The target is thymidylate kinase from Alkalispirochaeta.

Target sequence: MPHLSRSEDVWPDFIVFEGLDGAGTTTQAQRLTEYLGREGQAEFTCEPTDFATGTVIRRLLKGPEYVRPETLALLFAADRNEHLFRPNQGIKDRLAAGHVVVCDRYLFSSLAYQGYLAETGLVERLNAGFPLPQHLFFIDTSLDEAHRRISLREERDSLETREIQEQVALRYRRVIRDFSLLPPVQRGDMKIHTLSGDRSEDDIFHDVLAALSLEEHRPEGGT

Starting minibinder sequence: MSEEEEKDRFMDLIYRILIRFVEEMRERVRKNGGSEETIEHVEELYELVQEKYEEFKESKKRR

All structures and binding outcomes described here are computed predictions, not measurements.

What happens if the starting binder takes tyrosine in place of Arg28? This arginine, in its first helix, hydrogen-bonds to the target's Asn81.

Result: The substitution is predicted to be strongly deleterious, and no reliable bound arrangement emerges. Perhaps a stiff ring cannot reach Asn81 as the long, flexible arginine does. The starting design remains the template, the best design so far, on which each step builds.

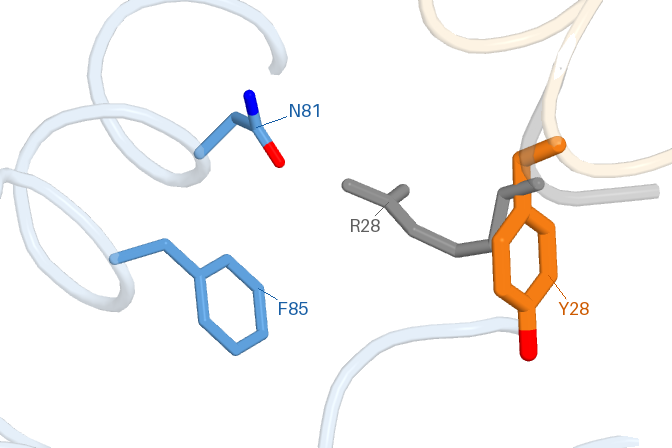
Tyrosine in place of Arg28 near the target's Asn81 and Phe85, with the old side chain gray, the new one orange and the target's residues blue. In every panel, a dashed line is a polar contact in that particular model; the discussion ignores those that don't recur across predictions.

How about leucine in place of Thr38, a residue of the binder's second helix with no consistent target contact?

Result: This step is predicted to be neutral and is not kept. Leu38 rests against the target's Leu4, and the binder's Arg28 gains contact with the target's Phe85. Leu4 lies near the start of its chain, which may be too mobile to offer much support.

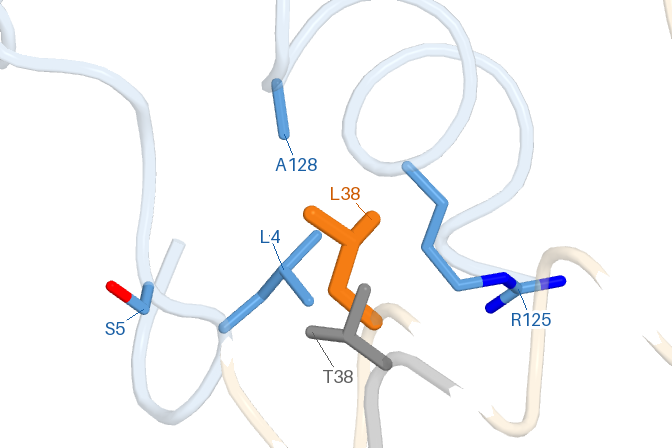
Leucine in place of Thr38, with the target's Leu4, Ser5, Arg125 and Ala128.

Farther along that helix, Leu48 also lacks a steady partner on the target. What does tryptophan do there?

Result: The substitution is predicted to be beneficial, and the Trp48 design becomes the template. The large indole ring reaches the target's Leu74, plausibly covering nonpolar surface that leucine could not. Elsewhere, the binder's Arg20 forms a salt bridge with the target's Glu82 and its Arg28 meets the target's Phe85, so the gain may be partly indirect.

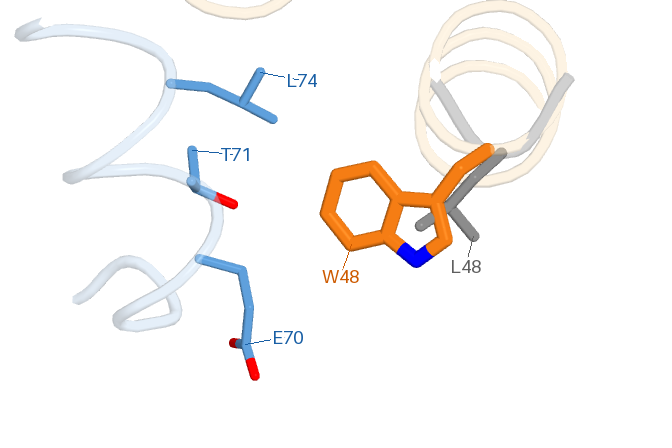
Tryptophan in place of Leu48, with the target's Glu70, Thr71 and Leu74.

What about phenylalanine in place of Leu18? This first-helix leucine nestles against the target's Leu74 and Leu75.

Result: A strongly deleterious effect is predicted, with no convincing model of the complex, so Leu18 stays. Both side chains are hydrophobic, which points to shape: a broad, rigid ring probably crowds a space that leucine already fills.

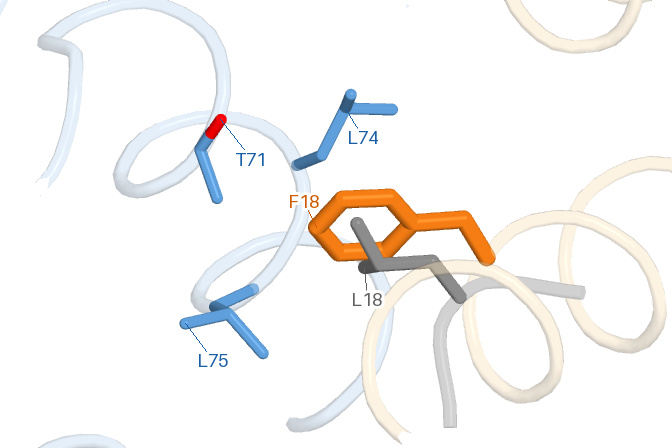
Phenylalanine in place of Leu18, with the target's Thr71, Leu74 and Leu75.

In the template's second helix, Glu37 lies against the target's His3 and Leu4. How does tyrosine fare in its place?

Result: The prediction is neutral, and the template stands. Tyr37 contacts the target's Pro2 instead, while the binder's Ile17 loses the target's Val56 and the Arg20 salt bridge disappears. Exchanging partners near the tip of the target chain seems to matter little.

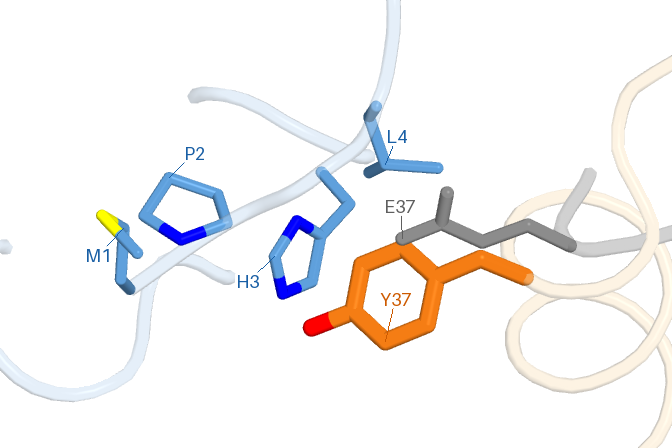
Tyrosine in place of Glu37, with the target's Met1, Pro2, His3 and Leu4.

What follows from methionine in place of Arg20, the first-helix residue that forms a salt bridge with the target's Glu82?

Result: This substitution is predicted to be deleterious and is set aside. Met20 finds no lasting partner, and the binder's Phe21 loses contact with the target's Phe130. A nonpolar side chain may be a poor neighbor for Glu82. The missing salt bridge is unlikely to be the whole story, since the previous step lost it without a net cost.

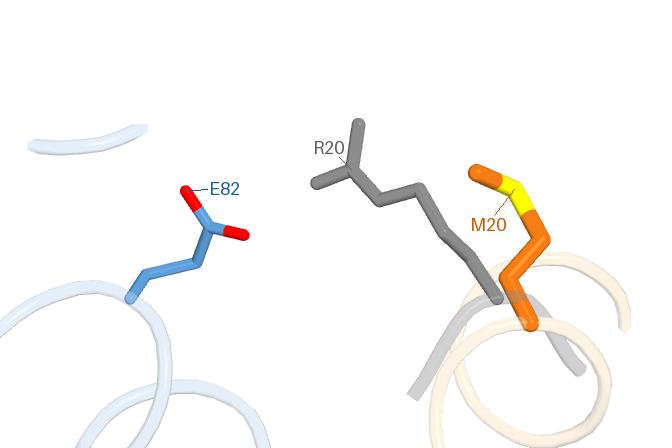
Methionine in place of Arg20, with the target's Glu82.

Early in the binder's first helix, Lys7 only grazes the target's Glu65. What is the effect of glutamine in its place?

Result: Glutamine is predicted to be deleterious, so Lys7 is retained. Gln7 likewise just brushes Glu65, and the binder's Ile17 loses the target's Val56. The local contacts do not explain the decline, though lysine's positive charge could attract the glutamate from a distance.

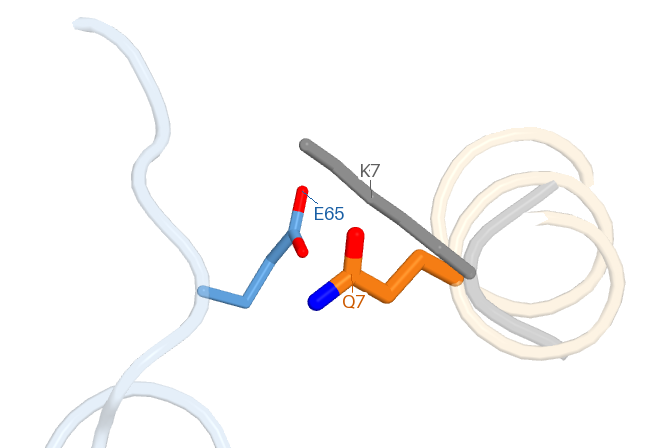
Glutamine in place of Lys7, with the target's Glu65.

What happens with phenylalanine in place of His41? This second-helix histidine both hydrogen-bonds to the target's Arg125 and leans against it.

Result: The step is predicted to be beneficial, and the template now carries Phe41 along with Trp48. The new ring gives up the hydrogen bond but keeps contact with Arg125 and extends to the target's Leu122 and Leu126. Covering these leucines with a nonpolar ring probably outweighs the losses, which include the contacts of the binder's Phe21 and Trp48 with the target's Leu74, and of its Glu37 with the target's Leu4.

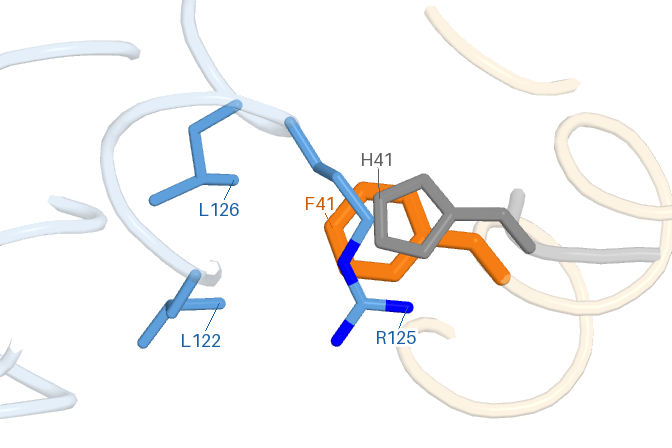
Phenylalanine in place of His41, with the target's Leu122, Arg125 and Leu126.

The template's Phe41 now spans the target's Leu122, Arg125 and Leu126. How does valine behave there?

Result: Valine is predicted to be strongly deleterious, and Phe41 stays. Val41 touches only Arg125, and the binder's Leu45 loses the target's Leu74. The binder's Thr38 and Trp48 pick up the target's Leu4 and Leu74, respectively, without making up the difference. Valine is hydrophobic but apparently too short to reach Leu122 and Leu126.

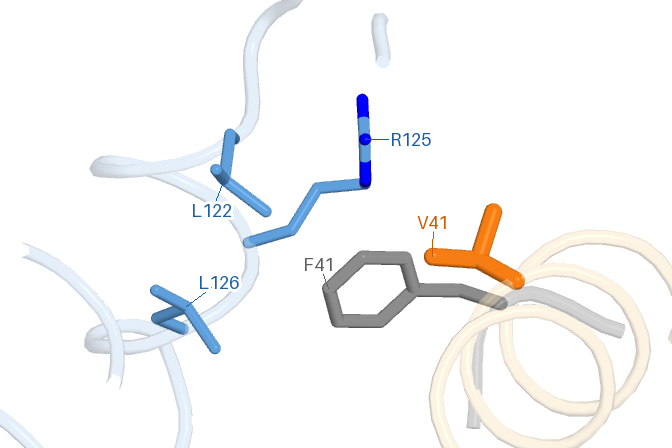
Valine in place of Phe41, with the target's Leu122, Arg125 and Leu126.

Back at the binder's Arg20, still paired with the target's Glu82, what does histidine do?

Result: This substitution is predicted to be neutral, leaving the template unchanged. His20 makes only glancing contact with Glu82, so the salt bridge appears dispensable. Set beside methionine, this suggests that polarity matters more here than a full charge, although the two were tried on different templates.

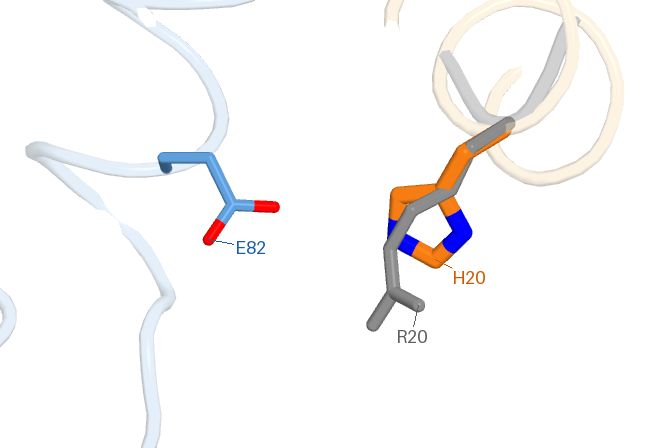
Histidine in place of Arg20, with the target's Glu82.

What about isoleucine in place of Phe10? This first-helix ring sits among the target's Val56, Arg59, Leu60 and Glu65.

Result: The change is predicted to be strongly deleterious and is dropped. Ile10 keeps only Arg59, and renewed contact between the binder's Trp48 and the target's Leu74 does not compensate. The smaller, branched side chain probably leaves the nonpolar surface of Val56 and Leu60 poorly covered.

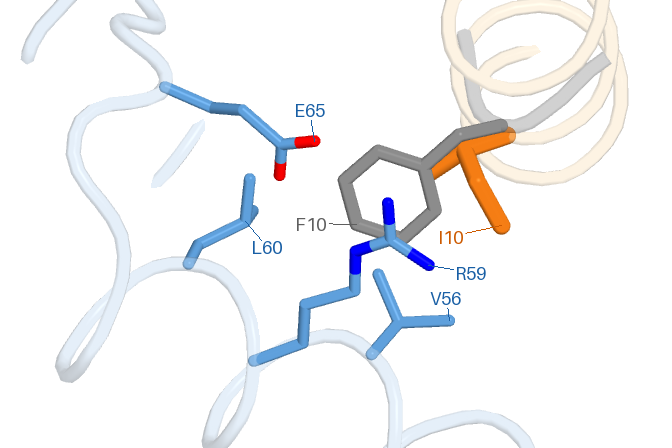
Isoleucine in place of Phe10, with the target's Val56, Arg59, Leu60 and Glu65.

And valine in place of the same Phe10, amid the target's Val56, Arg59, Leu60 and Glu65?

Result: Again the predicted effect is strongly deleterious, and the template keeps Phe10. Val10 also reaches only Arg59, while the binder's Glu6 and Trp48 gain contact with the target's Arg59 and Leu74, respectively. Both replacements suggest that this site needs the breadth of a ring, beyond hydrophobicity alone.

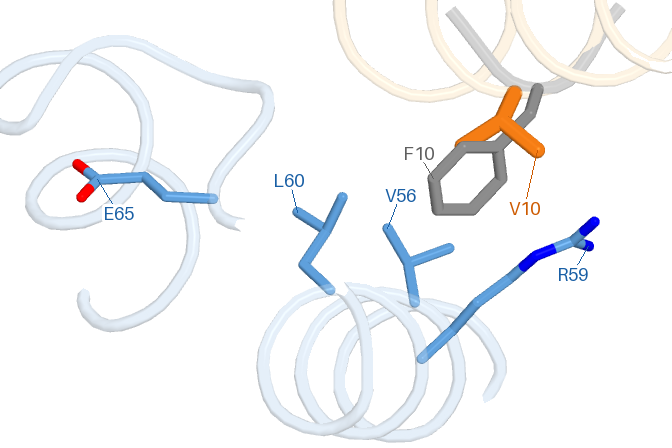
Valine in place of Phe10, with the target's Val56, Arg59, Leu60 and Glu65.

What comes of alanine in place of the binder's Phe41, which lies on the target's Leu122, Arg125 and Leu126?

Result: Alanine is predicted to be strongly deleterious and is not adopted. The binder cannot be placed on the target with confidence. A lone methyl group presumably leaves this patch bare, removing an anchor for the second helix.

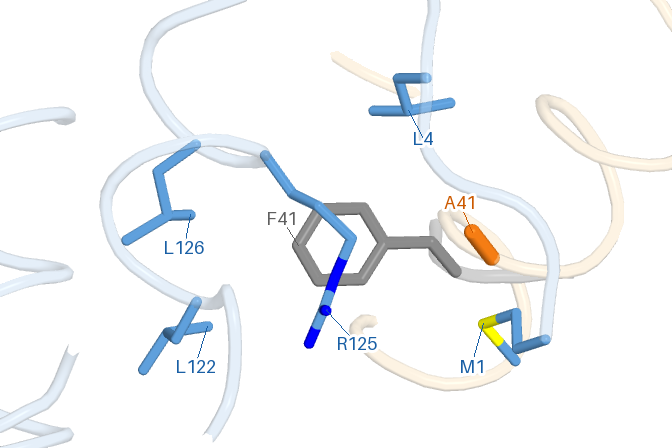
Alanine in place of Phe41, with the target's Met1, Leu4, Leu122, Arg125 and Leu126.

The binder's Glu37 has no regular target contact in the current template. What if arginine takes its place, reversing the charge?

Result: The reversal is predicted to be neutral, so Glu37 remains. Arg37 finds no steady partner either, though the binder's Trp48 now touches the target's Glu70. Together with the tyrosine step, this suggests a tolerant position at the edge of the interface.

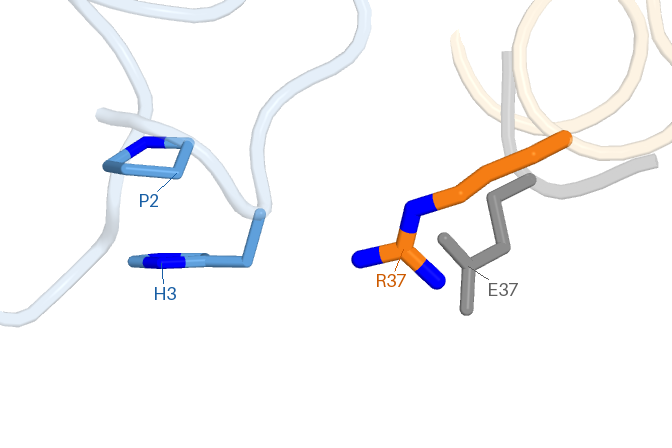
Arginine in place of Glu37, with the target's Pro2 and His3.

How does the binder fare with glutamine in place of Phe41, the ring against the target's Leu122, Arg125 and Leu126?

Result: A strongly deleterious outcome is predicted, and the template holds. Gln41 contacts the target's Leu4 and Arg125 but misses Leu122 and Leu126, while the binder's Trp48 regains the target's Leu74. Glutamine is longer than valine, but its polar amide is likely a poor match for leucines. Every residue tried here fits the idea that the patch favors a side chain both large and nonpolar.

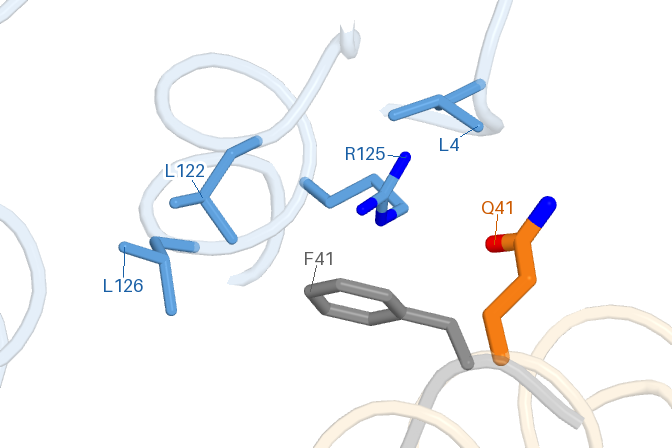
Glutamine in place of Phe41, with the target's Leu4, Leu122, Arg125 and Leu126.

The best design overall carries tryptophan in place of Leu48 and phenylalanine in place of His41. It is predicted to bind far better than the starting design, and its interface is modelled with confidence.

Final sequence: MSEEEEKDRFMDLIYRILIRFVEEMRERVRKNGGSEETIEFVEELYEWVQEKYEEFKESKKRR

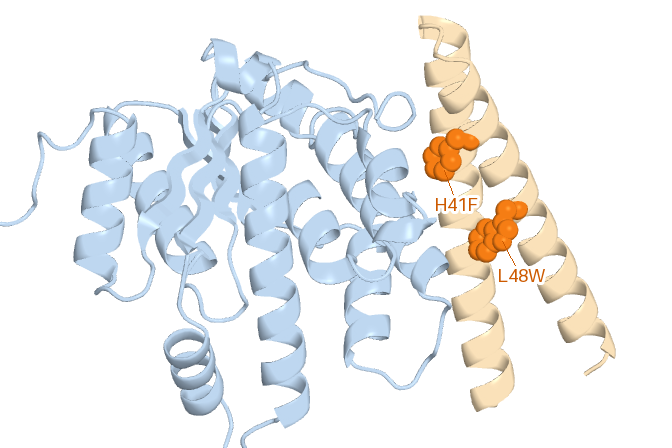
The whole final complex, with the target pale blue, the binder pale orange and the side chains that differ from the start as orange spheres.

What, then, does this target want from a binder? The predictions favor a hydrophobic face anchored by aromatic rings: Phe10 against the target's Val56, Arg59, Leu60 and Glu65, and Phe41 against its Leu122, Arg125 and Leu126. The binder's Leu18 suits the target's Leu74 and Leu75. Its Met11, Leu13, Ile14, Ile17, Phe21 and Leu45 complete the modelled nonpolar face, though none was varied. Tryptophan is favored at binder position 48, even though it has no steady target contact in the final model.

Around this face, the predictions favor binder residues that are polar: Arg28 hydrogen-bonding to the target's Asn81, arginine or histidine at position 20 near its Glu82, and Lys7 near its Glu65. Binder positions 37 and 38 appear tolerant but offer no predicted gain. The substitutions to avoid are small branched side chains at position 10, small or polar ones at 41, aromatic rings at 18 and 28, methionine at 20 and glutamine at 7.